# Reshaping a minibinder's interface with a PTS EIIA domain

The starting design was a helical minibinder of 77 residues, set against a PTS EIIA type-1 domain-containing protein from Lactobacillales. All structures and shifts in binding described here were computed, not measured.

Target sequence: MFEKFKKKKTEAFFAPVDGNFVPLNEVSDPVFSQKMMGEGFGIKPTSAEIYSPIKGTITTIFQTKHAIGLTGKSGSEVLIHIGLDTVELAGEPFDVHVKEGQTVDEATLLVIADFEKVRAAGKDDVVLTLLTNGGESFDSLEKKQMSHGELLRK

Starting binder: SEADRRMRQILMYMPEVGIPQKKVIEFLRKVQGKDASDEELGEAFRRVVSNPELMRELEEYLEEAEREAEERRRRAQ

Modelled complex:
């Protein structure tokens, strides 16, 4: 399952949170690891502050605040998904600092997440960045510790 | 593909939070087998989104699941 673009589009992607890079195919949920939501990457967070992974515009803040949709300046449609099965937490861990329609970049704080609450509820706290309208795999990128705002791929 | 984009949009924006993702996995296990591995579920997913009839069946399955979830909420009130 994949999409091919008629002309190549590039979007710069930045680490949204401090933590350790996780290739999407290693995430423990087949919805994500089998690319059903698209290509992307994860970061196992070591900090609570989640920033924009792209320069763009906020398109959707889910009512349960576990996910935020963005559109990049080059046309990428991107979803930040905070943890696995965290929709079940009904927004309790998540303090959103942006509004739909807001212009953002890699220095813009999106959410402060109480990852201790996420883990106490038995949920995986991996932060996912997903390219929901197509894109290339991030699975071959080097596993390493990342700082938020660090360029992953241009 | 267009089917891939449509499915991702359904998974993102269906009104009942969490239901589409779990119900897609349920459907794929019905197609592939209840003990399917993650990789086999991925293969089944690609088969479903590439086949208009299977894609239609999955969409109907998700619509029924949404209706059932809505009915349960009404009964709980």
């Amino acid at each position: 399952m994949f999409e091919k673009f008629k002309k190549k589009k590039t979007e710069a992607f930045f680490a949204p949170v401090d933590g350790n890079f996780v290739p999407l195919n290693e995430v423990s949920d087949p919805v994500f690891s089998q690319k059903m939501m698209g290509e992307g990457f994860g970061i196992k967070p070591t900090s609570a502050e989640i920033y924009s992974p792209i320069k763009g515009t906020i398109t959707t803040i889910f009512q349960t605040k576990h996910a935020i949709g963005l559109t990049g300046k080059s046309g990428s449609e991107v979803l930040i998904h905070i943890g696995l099965d965290t929709v079940e937490l009904a927004g309790e861990p998540f303090d959103v600092h942006v509004k739909e329609g807001q212009t953002v970049d890699e220095a813009t704080l999106l959410v402060i997440a109480d990852f201790e609450k996420v883990r106490a509820a038995g949920k995986d706290d991996v932060v996912l960045t997903l390219l929901t309208n197509g894109g290339e795999s991030f699975d071959s990128l080097e596993k390493k510790q990342m700082s938020h705002g660090e360029l992953l791929r241009k | 593909s267009e089917a891939d984009r449509r499915m991702r949009q359904i998974l993102m924006y269906m009104p009942e939070v969490g239901i589409p993702q779990k119900k897609v996995i349920e459907f794929l296990r019905k197609v592939q087998g209840k003990d399917a591995s993650d990789e086999e579920l991925g293969e089944a997913f690609r088969r479903v989104v590439s086949n208009p009839e299977l894609m239609r069946e999955l969409e109907e399955y998700l619509e029924e699941a949404e209706r059932e979830a809505e009915e349960r909420r009404r009964r709980a009130q």

The binder sat on a largely nonpolar surface. On its first helix, R8, L11 and M12 gathered around target M37. R8 also hydrogen-bonded to the backbone of target T132, M12 reached target L79 and T132, and Y13 touched target T60. From the second and third helices, Q21, I25, L28, D38, L41 and F45 together covered target P30, V31 and M36, while binder K22 formed a salt bridge with target E88.

Each step made one or two changes to the parent, meaning the best design up to that point.

## The first helix and target F62

Step 1 made two changes in the first helix, D4E and P15I. Set against the parent, the variant was predicted to bind far tighter. Position 4 had no steady contact with either side chain. P15 had none either, but I15 packed against target F62. The binder also shifted: M7, L11 and E16 gained contacts with target M36, V31 and F62, respectively, while M12, Y13 and L28 let go of target T132, T60 and M36.

Isoleucine offers an aromatic ring a good nonpolar partner and, unlike proline, can donate a backbone hydrogen bond within a helix. That made P15I the likelier cause, although it was never tested alone. Both changes were carried forward.

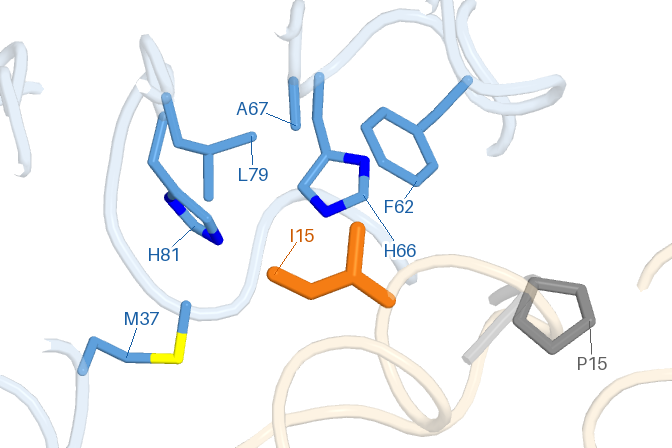
P15I near target F62, H66 and L79, with the old binder laid onto the new pose, the old side chain in gray, the new one in orange and target residues in blue. These views use one predicted model apiece and draw its polar contacts as dashes; the text goes by what most predictions agree on, which may be fewer bonds.

Step 2 combined M12Y and I15V in the same helix. This mutant was expected to bind far less avidly than the parent. M12 had lain against target M37 and L79, whereas Y12 found no steady partner. V15 still met target F62 and added H66, but binder P20 came away from target V87 and E88. A rigid tyrosine ring may have fitted poorly where flexible methionine had nestled, though the smaller valine could also have contributed.

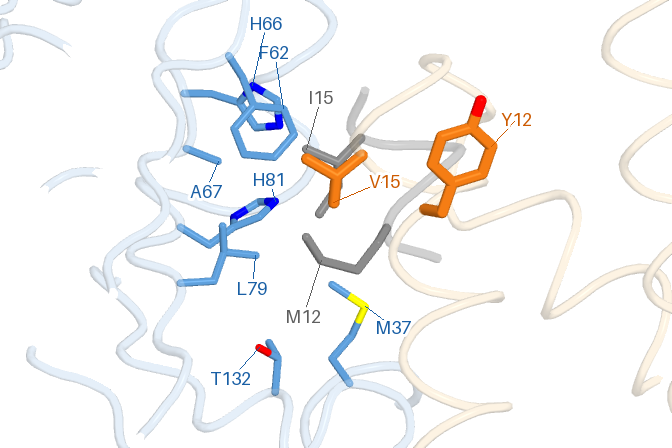
M12Y and I15V, with target M37, F62, H66 and L79.

## The loop beside target V87 and E88

Step 3 paired P20T, in the loop after the first helix, with R72E in the fourth helix. In this variant, the modelled hold on the target was much weaker than in the parent. P20 had rested on target V87 and E88, and threonine kept only E88. R72 had also touched target E88, a contact that glutamate lost. Poorer loop packing and repulsion between like charges were both plausible causes.

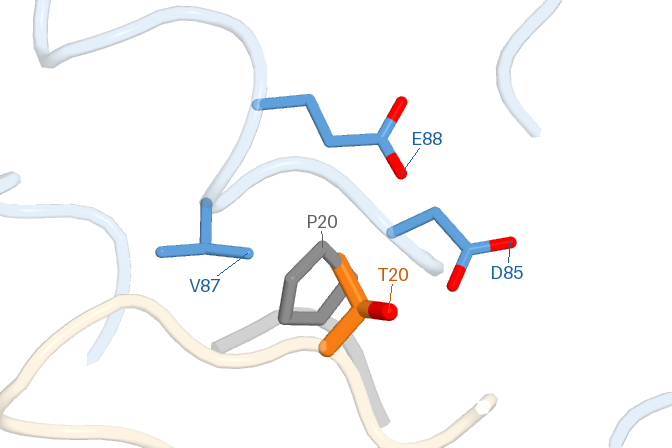
P20T beside target D85, V87 and E88.

Step 4 tried P20T alone. Compared with the parent, it was predicted to bind far more weakly, so the previous loss did not require R72E. The contact with target V87 vanished again, as did the hydrogen bond from the backbone of binder K22 to target D85, although K22 gained a salt bridge there. Proline probably both supplied a nonpolar surface and held the loop in a shape that positioned the second helix.

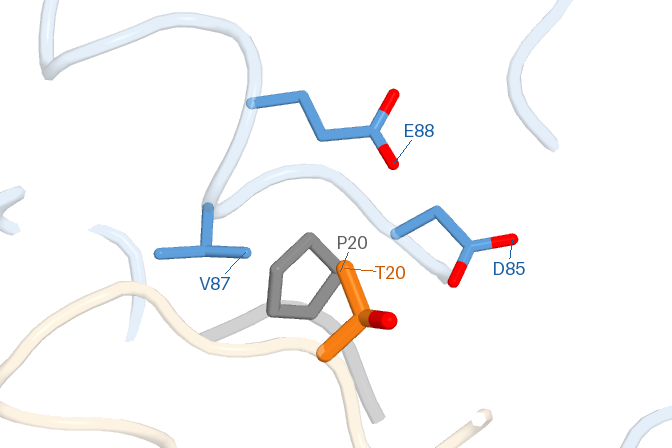
P20T as a single change, with target D85, V87 and E88.

## The third helix and target M36

Step 5 introduced G42L in the third helix. The mutant was expected to bind more avidly than the parent. Glycine, having no side chain, had only grazed target M36. Leucine packed against both M36 and Q34 of the target, while binder M7 lost its contact with that methionine. The gain probably came from filling a gap beside a nonpolar side chain, perhaps helped by leucine's greater preference for helices. G42L joined D4E and P15I in the parent.

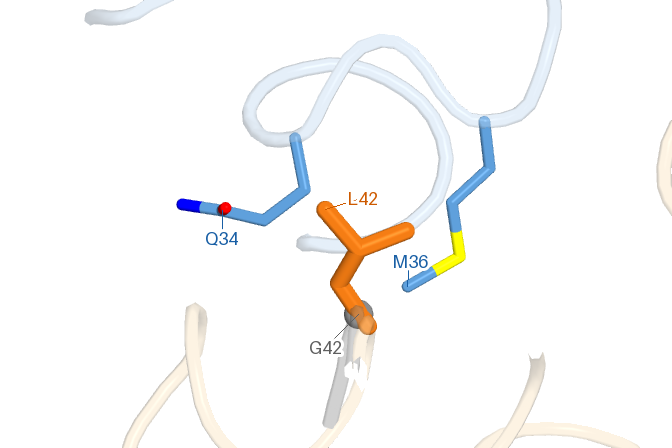
G42L next to target Q34 and M36.

## Charged side chains around the interface

Step 6 made E71A in the fourth helix. In this variant, computed binding was about as strong as in the parent. Neither glutamate nor alanine touched the target steadily, so removing the charge apparently took nothing from the interface. The change was not kept.

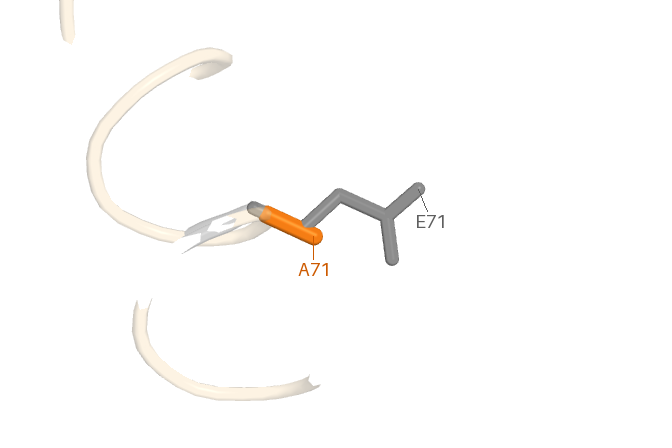
E71A, with no target residue near enough to be drawn.

Step 7 combined E16V in the first helix with K22R in the second. Variant and parent were predicted to bind about equally. V16 lay against target F62, as glutamate had. R22 preserved the lysine's contacts with target D85 and E88 and added a salt bridge to D85, while binder R8 lost its hydrogen bond to target T132. The extra ion pair came with no net benefit, and the parent stayed.

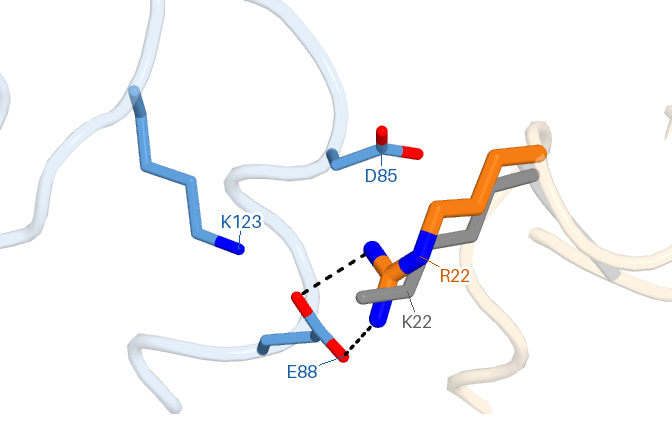
K22R among target D85, E88 and K123.

Step 8 took K22R by itself. The mutant was expected to bind much as the parent did. Both residues hydrogen-bonded through their backbone to target D85, paired with target E88 and sat near the like charge of target K123. Either positive side chain seemed to suit this mixed patch, which also suggested that E16V had been roughly neutral.

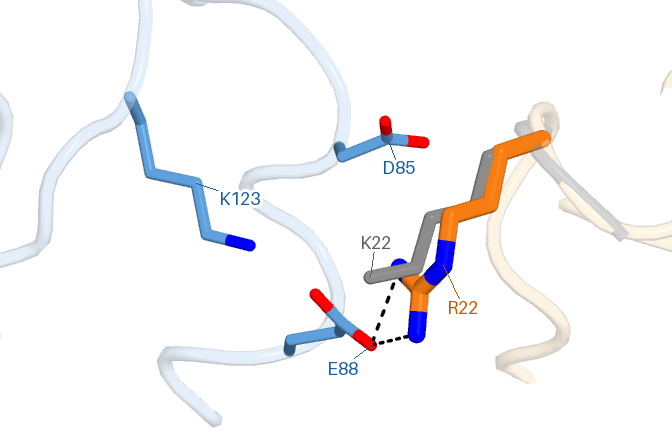
K22R as a single change, with target D85, E88 and K123.

Step 9 made R72S in the fourth helix. The variant's modelled grip was about as firm as the parent's. Serine gave up the arginine's packing against target E88. Binder Q21 also lost a backbone hydrogen bond to target D85, and L41 lost touch with target P30. None of these contacts appeared essential, a reminder that a residue can touch the target without contributing much.

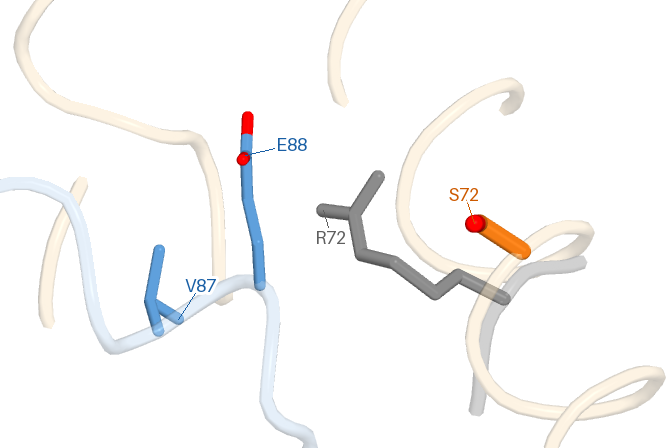
R72S near target V87 and E88.

## Along the first and second helices

Step 10 put R8A and L11P into the first helix. Relative to the parent, predicted binding was far weaker. R8 had engaged target M37 and T132, and L11 had lain among target V31, M36 and M37. The variant could not be placed reliably on the target, so its contacts were unknown. Alanine lacks arginine's reach and hydrogen-bonding group, and proline tends to break a helix, so either change or both could have been responsible.

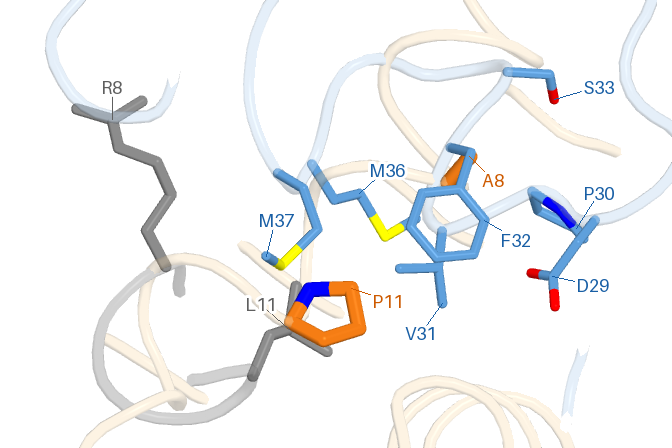
R8A and L11P, with the variant laid onto the parent's pose near target V31, M36 and M37.

Step 11 joined I15L in the first helix to D35G in a loop. This mutant was expected to bind about as avidly as the parent. Leucine kept target F62 and reached on to H66 and L79, but binder M12 lost its contacts with target M37 and L79. Position 35 had no steady contact before or after. Packing seemed to have been redistributed between neighbors, and neither change was retained.

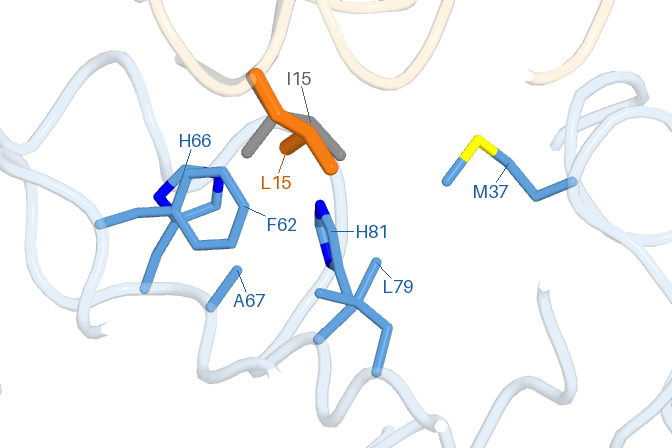
I15L with target M37, F62, H66 and L79.

Step 12 shortened an acidic side chain in the first helix with E16D. Computed binding remained about as strong as in the parent. Aspartate still leaned on target F62, as glutamate and valine had. Such different side chains faring alike suggested that position 16 demanded no particular length or charge.

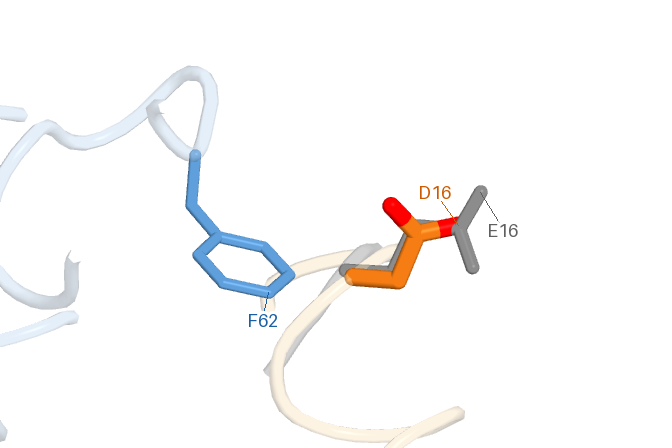
E16D beside target F62.

Step 13 trimmed a side chain in each of the first two helices, with I15A and K22G. Against the parent, the variant was predicted to bind more weakly. A15 still touched target F62, though alanine has less surface to offer. G22 only brushed target D85, losing both the backbone hydrogen bond to it and the salt bridge with target E88. Reduced packing, lost polar contacts and a more flexible helix could each have mattered, and this step did not separate them.

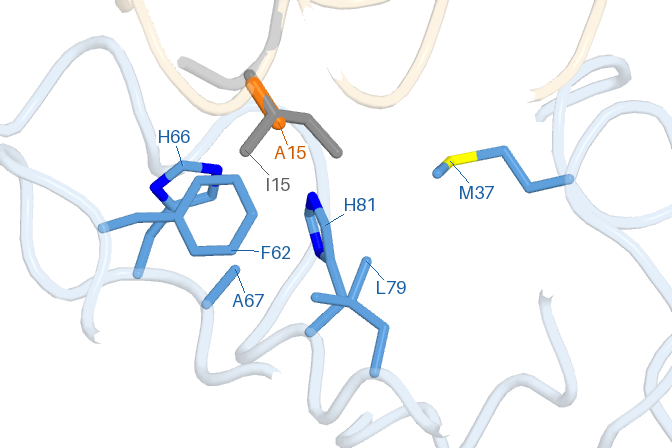
I15A near target F62, H66 and L79.

Step 14 changed adjacent residues of the second helix, with Q21A and K22R. The mutant was expected to bind essentially as the parent did. A21 kept both the packing against target V31 and the hydrogen bond to target D85, while R22 reproduced the lysine's contacts. Because that hydrogen bond came from the binder's backbone, the glutamine's side-chain amide was apparently dispensable.

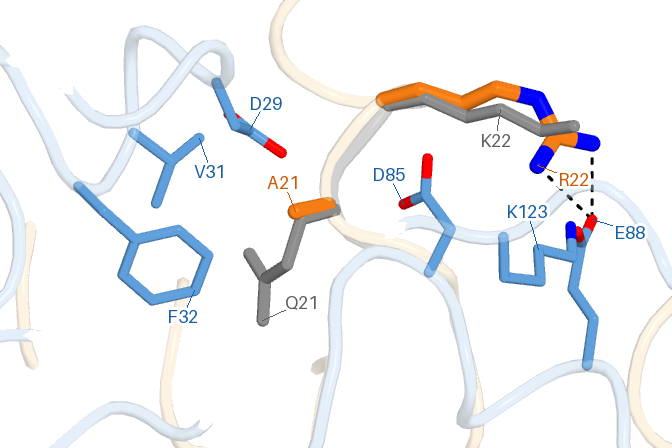
Q21A and K22R, with target V31, D85, E88 and K123.

## Around target F62 and Q63

Step 15 made R73T in the fourth helix. In this variant, the modelled association was about as strong as in the parent. Arginine had rested against target Q63, which the shorter threonine scarcely reached. As at position 72, the long side chain's contact seemed to add little.

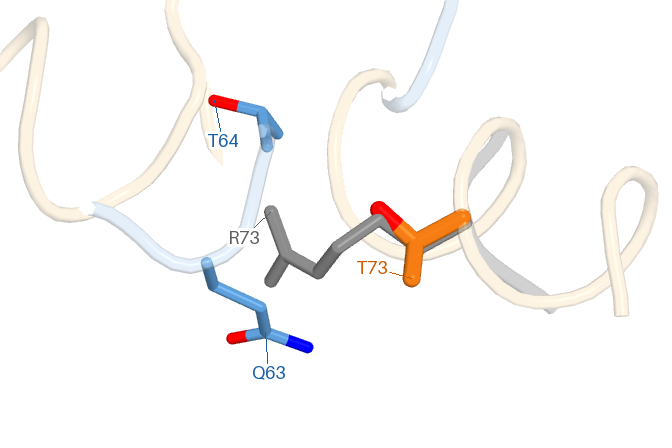
R73T near target Q63 and T64.

Step 16 placed G18N in the loop after the first helix. Variant and parent came out about level in predicted binding. Glycine had only skimmed target V87, whereas asparagine packed against it and hydrogen-bonded to target Q63. The added contacts did not explain the flat outcome, although an exposed hydrogen bond often merely replaces one with water.

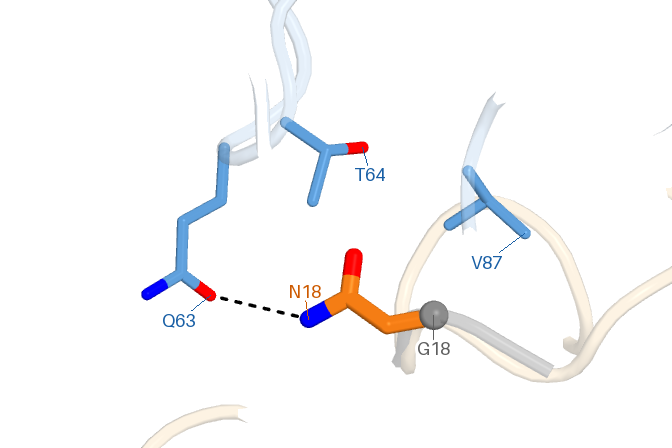
G18N with target Q63, T64 and V87.

Step 17 brought together I15L and K22R. The mutant was expected to bind with much the same avidity as the parent. Leucine again spanned target F62, H66 and L79, and binder M12 again lost target L79. R22 kept the salt bridge with target E88 but not the backbone hydrogen bond to target D85. The repeated exchange suggested that binder positions 12 and 15 competed for the same surface. The parent was retained.

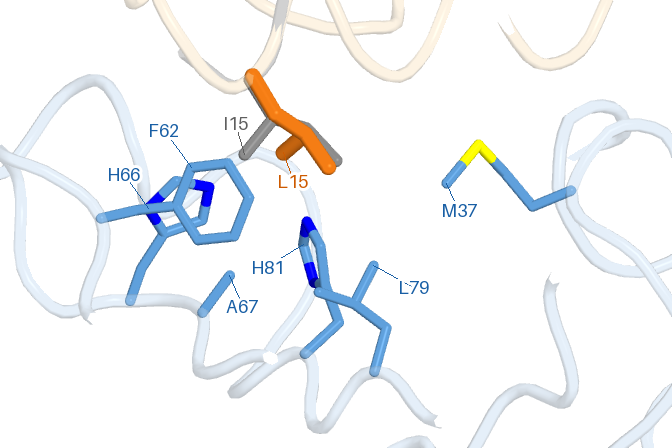
I15L among target M37, F62, H66 and L79.

## The whole interface

The best design was the one made in step 5, carrying D4E, P15I and G42L. It was predicted to bind far more tightly than the starting design, and its interface was modelled with confidence.

Final binder: SEAERRMRQILMYMIEVGIPQKKVIEFLRKVQGKDASDEELLEAFRRVVSNPELMRELEEYLEEAEREAEERRRRAQ

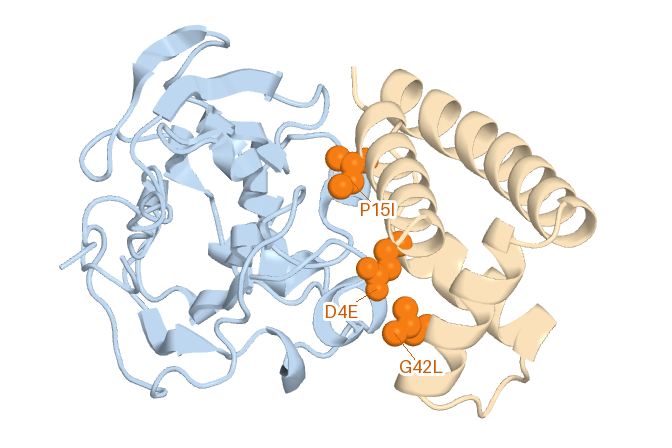
The final complex, with the target in pale blue, the binder in pale orange and the side chains changed by D4E, P15I and G42L as orange spheres.

The predictions favored a binder that covered this target's nonpolar surface with nonpolar side chains on intact helices. That meant isoleucine or leucine at position 15 against target F62, and leucine at 42 against target Q34 and M36. They also favored keeping R8, L11 and M12 around target M37, though these were only ever changed in pairs of changes. Beside target D85, V87 and E88, they favored proline at binder position 20 and a positive side chain, lysine or arginine, at 22.

Binder positions 16, 18, 21, 35, 71, 72 and 73 each tolerated a replacement without predicted gain, even when contacts were added. The clearest change to avoid was P20T, which was costly on its own. The predictions also disfavored tyrosine at 12 with valine at 15, alanine at 8 with proline at 11, and cutting positions 15 and 22 back to alanine and glycine together.